Q: The target is a luciferase-like domain-containing protein from Saccharothrix: MSTFKLGFHLRGDPDPRKLLDVFAAAGRLGFDGGWIGTHLSSPLVFLGAAAVRAPGLRLGAVAATFAHPLRLAEDAAVLDAFSGGLLELGVDEPAAVRAALRGESRLPAAPALADRIWRRAADTGDAARVGRDGDGLLTAERRIALAYAEAARRPRFAVPEPGLVDLLNAQSWFLPEITLVDVDAAVEELSRLATVIAPALGWRR

The starting design is a 72-residue minibinder: MKLTLEAREIYILSQQLIKYGVSEEETLDMSLEELRELVEELKKSGEIKEFYVNTKGFYKKAKEYLEKRRKR

Predicted structure:
Amino acid sequence: MSTFKLGFHLRGDPDPRKLLDVFAAAGRLGFDGGWIGTHLSSPLVFLGAAAVRAPGLRLGAVAATFAHPLRLAEDAAVLDAFSGGLLELGVDEPAAVRAALRGESRLPAAPALADRIWRRAADTGDAARVGRDGDGLLTAERRIALAYAEAARRPRFAVPEPGLVDLLNAQSWFLPEITLVDVDAAVEELSRLATVIAPALGWRR
Amino acid sequence: MKLTLEAREIYILSQQLIKYGVSEEETLDMSLEELRELVEELKKSGEIKEFYVNTKGFYKKAKEYLEKRRKR
Repeated sequence: MSTFKLGFHLRGDPDPRKLLDVFAAAGRLGFDGGWIGTHLSSPLVFLGAAAVRAPGLRLGAVAATFAHPLRLAEDAAVLDAFSGGLLELGVDEPAAVRAALRGESRLPAAPALADRIWRRAADTGDAARVGRDGDGLLTAERRIALAYAEAARRPRFAVPEPGLVDLLNAQSWFLPEITLVDVDAAVEELSRLATVIAPALGWRR
Repeated sequence: MKLTLEAREIYILSQQLIKYGVSEEETLDMSLEELRELVEELKKSGEIKEFYVNTKGFYKKAKEYLEKRRKR
């Protein structure tokens, strides 16, 4: 009975084939999901490949940025459908993307995905706004997490540190950072996470 | 200031061993591999079952433990 989801925030070497090997290993190790960091300019393209390489693994983008929100919304909706509803969509300026996903544009709607938007927050005021908007919060700071929780009806956290795990619920993530240098080393870190660290924090799989 | 995954693992394994009777002093002298091996040995013997680390003040407590370890 997990009280939260176990994932990882993958950074470092941007070689997509190495990144895919790490995601595939995480699937075999029983992770709930993998999240790709901002070091990739096209995270949704990468996650499309990850959906094939690690079927059943939830797929996160920490912050899918840019330029054309309706294009992002369409790509995210297609990826979410392709993965079987497993996308977690980080986007720091979500208004146009959310509207499109909810059917307030000419694009096909994906309203369930609009409920899986995640944001970062620079300060407590921004955190409160994330909470009022009903989005999930990615944060490493308890002060920001608490401001978000005061404003959120149904808080969802993604936190990288064991000291914040007391905040998590079943819709929340323990999401430690993994910096890819070598694939075998990264897989060993995932193994440590799944077999030692996360179970000691109350995660079960 | 973040702890590496290795440092987190060392702290967690040590706290697991301490809970099940190993002295803190003994854990400070053990390598990561020795910590892993002893935990596995005790799990196989049935002496360790479930362990949950205290997350309150985790960073501060882990940092203090790791500093004691470094000074040895």

Where do they meet?

A: The site includes a largely nonpolar stretch of target helix, with Val196, Ile197, Ala200 and Leu201, and a neighboring patch around Pro162, Val165 and Asp166. Charged residues such as Glu161, Arg192 and Arg204 border it. All structures and binding outcomes here are computed, and none has been measured.

Q: Take Phe51His, in a binder loop. Is predicted binding stronger or weaker?

A: Much weaker. Phe51 rests against the target's Ala200, and with histidine no reliable pose emerges. A more polar ring may suit that nonpolar spot poorly.

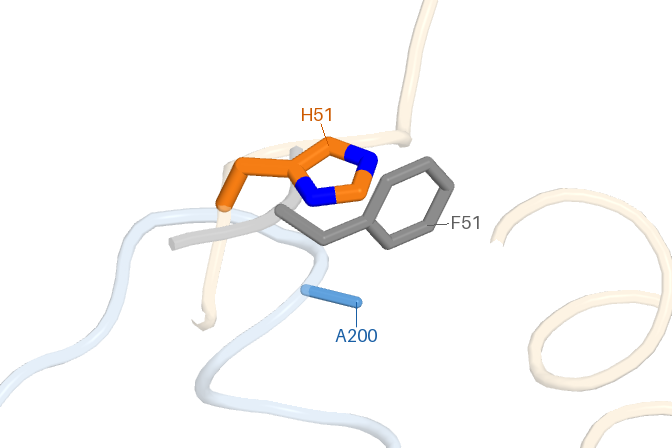
Phe51His overlaid on the earlier pose near Ala200, with the old side chain gray, the new one orange and target residues blue. These views use one predicted model apiece and draw its polar contacts as dashes; the description keeps to bonds found in a majority of the models.

Q: Would Tyr59Asp, in the binder's fourth helix, bind better or worse than the running best?

A: Better, in the prediction, so it becomes the running best. Tyr59 has no consistent contact, and aspartate lands near the target's like-charged Glu161, which hardly explains a gain. The binder's Thr55 does newly touch Val165, so the benefit may be indirect.

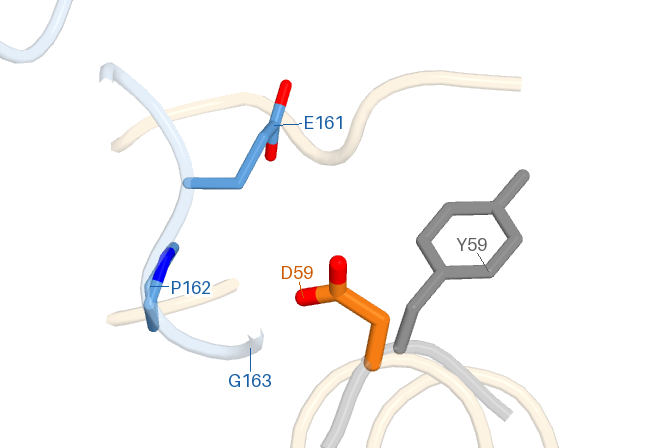
Tyr59Asp beside target Glu161, Pro162 and Gly163.

Q: With Phe58Leu next door, would you expect a stronger or weaker binder?

A: A weaker one. Both side chains lie against the target's Pro162, but a flat aromatic face probably covers the proline ring better.

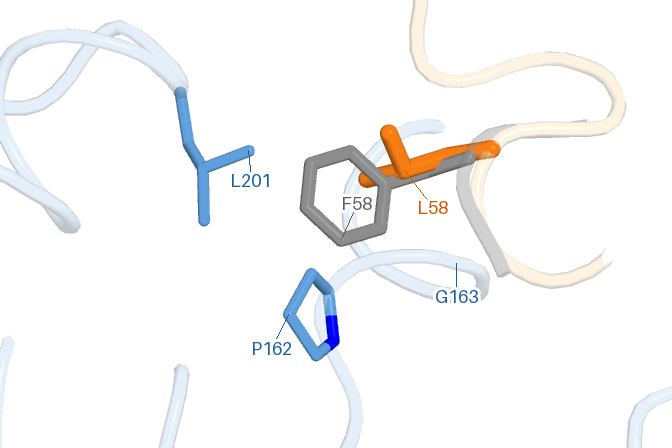
Phe58Leu with target Pro162, Gly163 and Leu201.

Q: Rate Arg36Tyr, in the binder's third helix: helps, hurts or neutral?

A: It hurts predicted binding badly. Tyrosine removes a positive charge near the target's Arg192 and touches Val196, while the binder's Phe51 gains Val196 and Pro199. These changes look favorable and leave the loss unexplained.

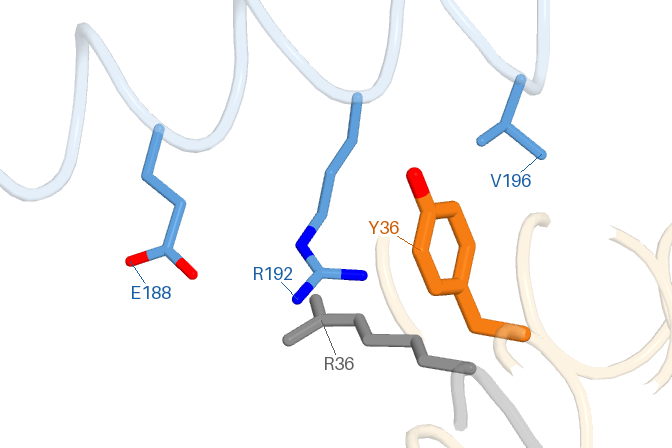
Arg36Tyr with target Glu188, Arg192 and Val196.

Q: Should I expect Ile12Ser, in the binder's first helix, to leave binding intact or change it?

A: Expect a large change for the worse. Ile12 nestles against the target's Ile197 and Ala200, and the serine design finds no dependable pose. A small, polar side chain presumably leaves that greasy surface uncovered.

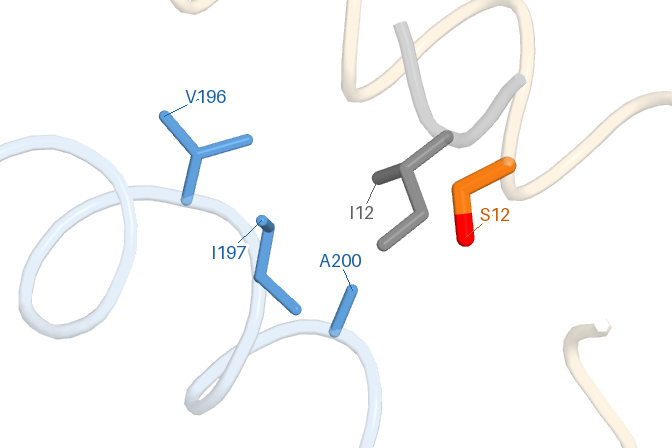
Ile12Ser with target Val196, Ile197 and Ala200.

Q: Does predicted binding rise after Phe58Glu?

A: No, it falls steeply. Glutamate loses the contact with the target's Pro162, and the binder shifts. Its Thr55 gains hydrogen bonding to the Ala200 backbone, but Leu5 leaves Glu189, Tyr52 leaves Gly202, and Arg8 loses its salt bridge to Glu161. The aromatic ring seems to help anchor the pose.

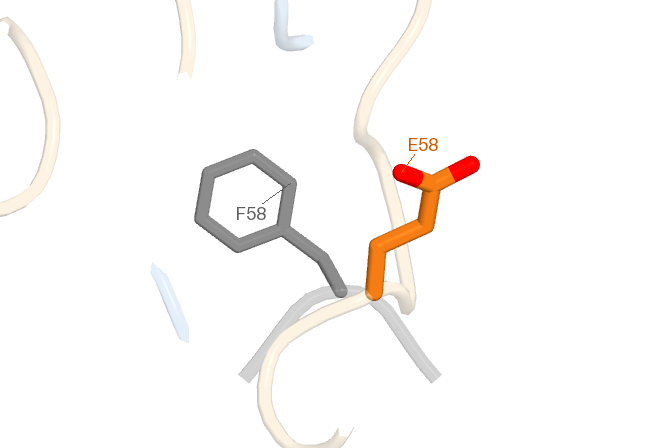
Phe58Glu with the old binder overlaid on the new pose, and no target residue close enough to draw.

Q: Is Thr55Pro, in the loop before the binder's fourth helix, modelled as stronger or weaker?

A: Much stronger, and it is the new running best. Proline keeps threonine's contacts with the target's Val165 and Leu201 and adds Asp166, while the binder's Val53 now reaches Leu201. The compact ring may both fit this surface and stiffen the loop.

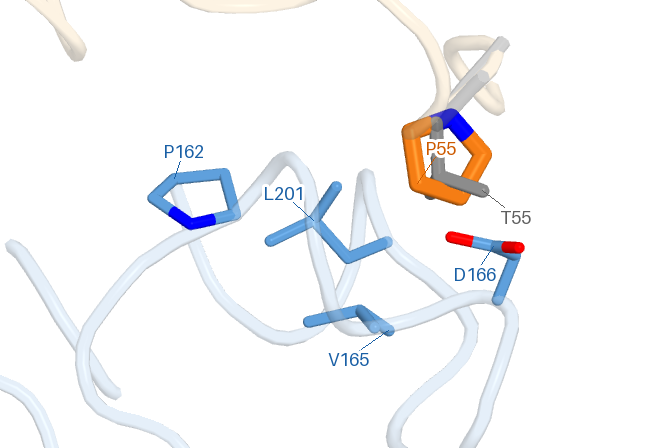
Thr55Pro with target Pro162, Val165, Asp166 and Leu201.

Q: Would Glu6Asp, in the binder's first helix, do better or worse than the running best?

A: Worse, by prediction. Glu6 only grazes the target's Arg192, whereas aspartate forms a salt bridge with it, but the binder's Val53 loses Leu201. The new charge pair may not repay the lost packing.

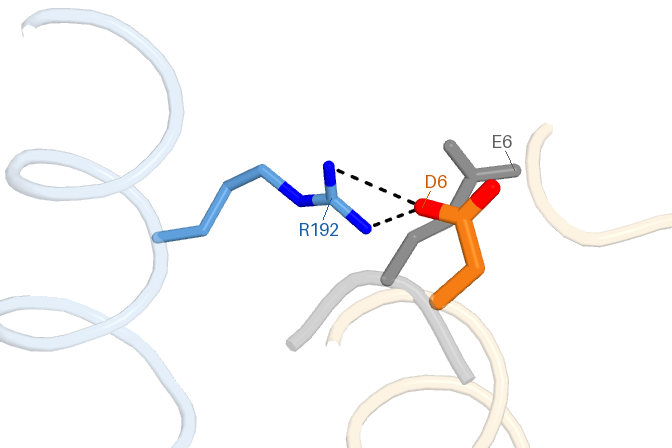
Glu6Asp beside target Arg192.

Q: Would Ile12Thr make a stronger or weaker binder?

A: A far weaker one is predicted, with no convincing pose. The binder's Ile12 now contacts Val196 as well as Ile197 and Ala200. Threonine is similarly branched but smaller and polar, so branching alone seems insufficient.

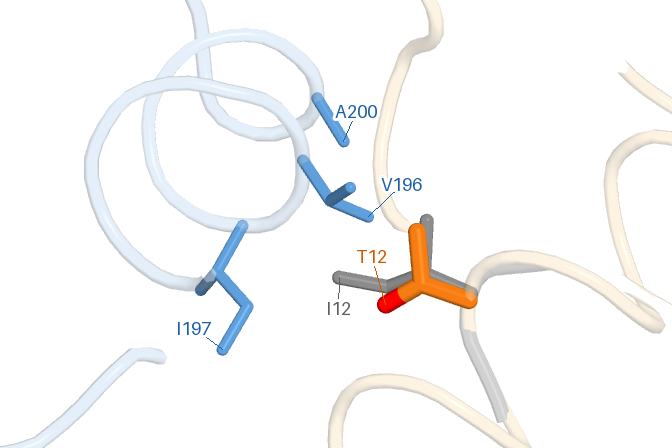
Ile12Thr overlaid on the earlier pose, with target Val196, Ile197 and Ala200.

Q: Does Tyr11Phe, in the same helix, help, hurt or do neither?

A: It is predicted to be neutral, and Tyr11 stays. Neither ring makes lasting contact with the target, so the hydroxyl appears to matter little.

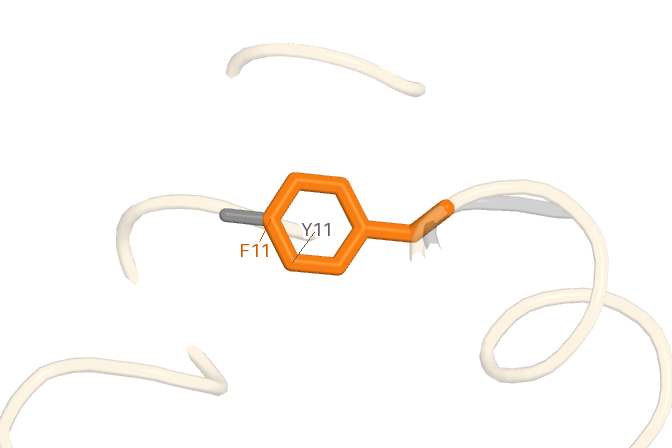
Tyr11Phe, with no target residue close enough to draw.

Q: Should Tyr52Arg, in the binder's loop, change binding or leave it intact?

A: Predicted binding stays about the same, and Tyr52 is kept. Both residues lie against the target's Gly202, though arginine trades a hydrogen bond to Arg204 for a like-charge approach. That hydrogen bond looks dispensable.

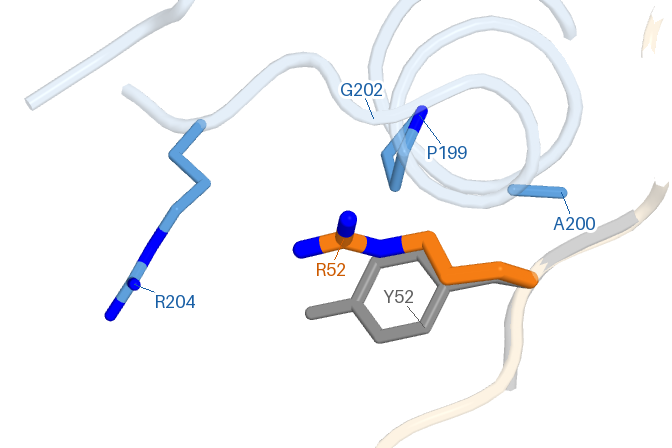
Tyr52Arg with target Pro199, Ala200, Gly202 and Arg204.

Q: Does computed binding rise with Ile12Trp?

A: No, it drops sharply, and no trustworthy pose remains. Tryptophan is probably too bulky for isoleucine's place against the target's Val196, Ile197 and Ala200. Together with serine and threonine, it suggests a need for both nonpolar character and the right size.

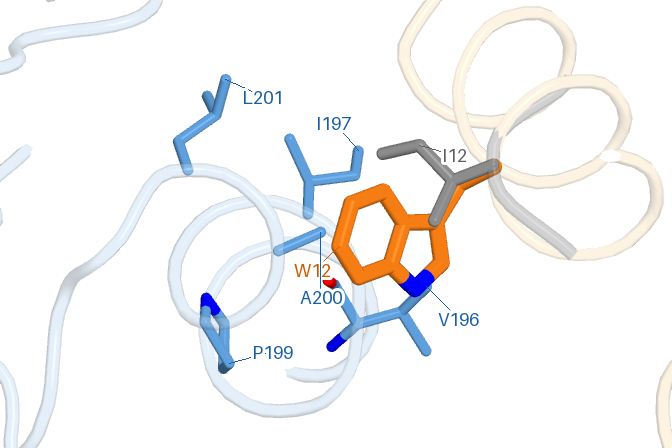
Ile12Trp overlaid on the earlier pose, with target Val196, Ile197, Ala200 and Leu201.

Q: Stronger or weaker for Pro55Trp?

A: Far weaker, as modelled. Tryptophan keeps the target's Asp166 but loses Val165 and Leu201. The binder's Val53 also parts from Leu201, and its Lys56 from Asp166, as though the large ring props the loop away.

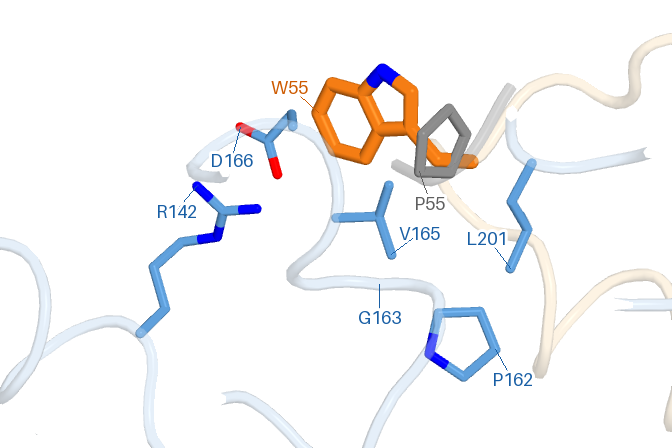
Pro55Trp with target Val165, Asp166, Leu201 and their neighbors.

Q: Would Glu9Phe, in the binder's first helix, bind better or worse than the running best?

A: Much worse, in the prediction, with no settled pose. Glu9 lies along the target's Arg192 and Val196 and forms a salt bridge with the arginine. Phenylalanine cannot supply that charge pairing, which may explain the loss.

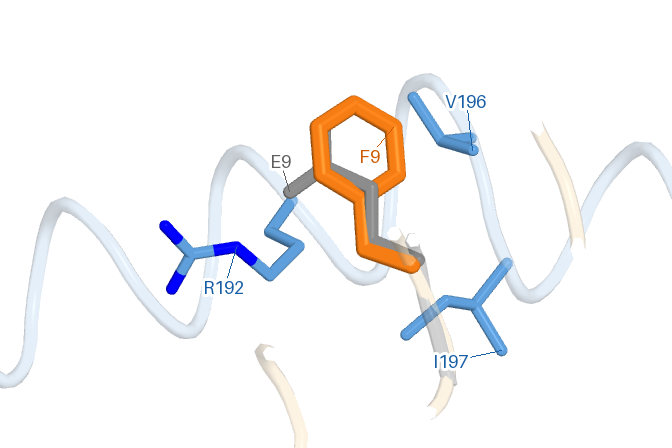
Glu9Phe overlaid on the earlier pose, with target Arg192, Val196 and Ile197.

Q: Would you expect Lys2Arg, at the binder's N-terminus, to be stronger or weaker?

A: Neither: predicted binding is comparable, so Lys2 stays. Lysine only brushes the target's Glu161 and Glu177, while arginine forms salt bridges with both. The binder's Glu9 also gains Ile197, and its Arg36 gains packing against Arg192. Charge pairs on a terminal loop may be too exposed to add much.

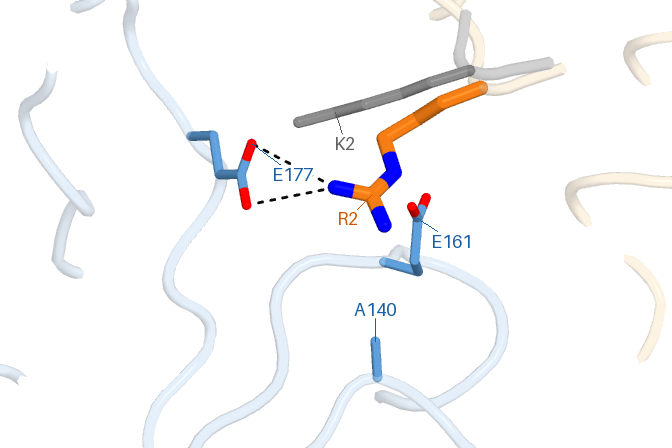
Lys2Arg with target Ala140, Glu161 and Glu177.

Q: How would you rate Glu9Lys?

A: It hurts predicted binding greatly, leaving no reliable pose. Lysine puts a positive charge where glutamate paired with the target's Arg192. Since uncharged phenylalanine also fares poorly, losing the salt bridge is the likely shared cause.

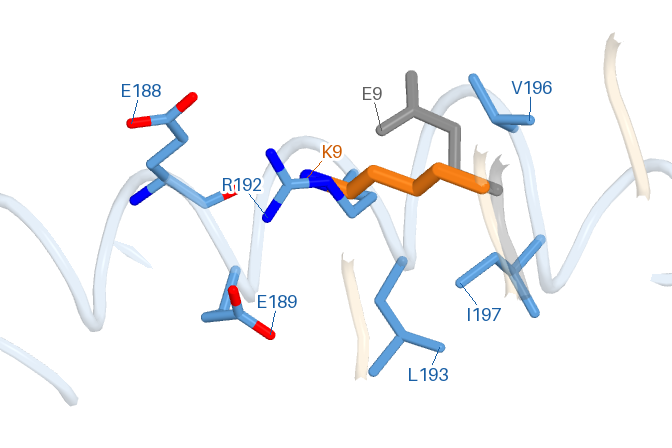
Glu9Lys overlaid on the earlier pose, with target Glu189, Arg192, Val196 and their neighbors.

Q: Which design is best overall?

A: Tyr59Asp/Thr55Pro, which has a confidently modelled interface and is predicted to bind far better than the start: MKLTLEAREIYILSQQLIKYGVSEEETLDMSLEELRELVEELKKSGEIKEFYVNPKGFDKKAKEYLEKRRKR

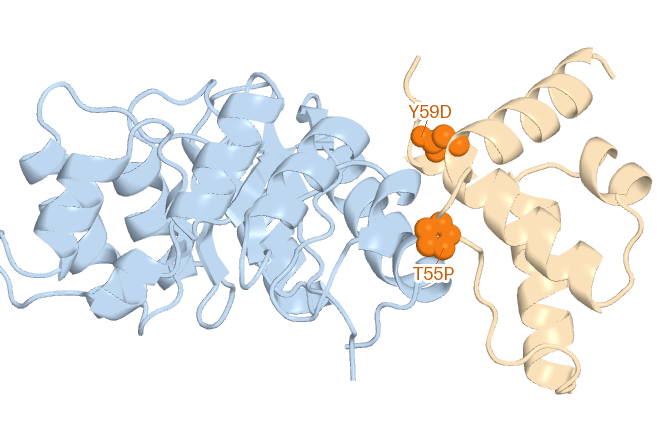
The final complex, target pale blue and binder pale orange, with the Tyr59Asp/Thr55Pro side chains as orange spheres.

Q: What does this target want from a binder?

A: The predictions favor a medium-sized nonpolar side chain at binder position 12, isoleucine against Val196, Ile197 and Ala200, and an acidic one at position 9, paired with Arg192. They favor phenylalanine at 58 over Pro162, and compact proline at 55 against Val165, Asp166 and Leu201, with Val53 hydrogen-bonding backbone to backbone with Ala200. Phe51, Arg36 and Asp59 are also preferred, though their final contacts do not show why.

They disfavor polar substitutions at 12, 51 and 58, tryptophan at 12 or 55, and losing the acid at 9. Positions 2, 11 and 52 tolerate the substitutions tried, and extra salt bridges from 2 or 6 bring no predicted gain.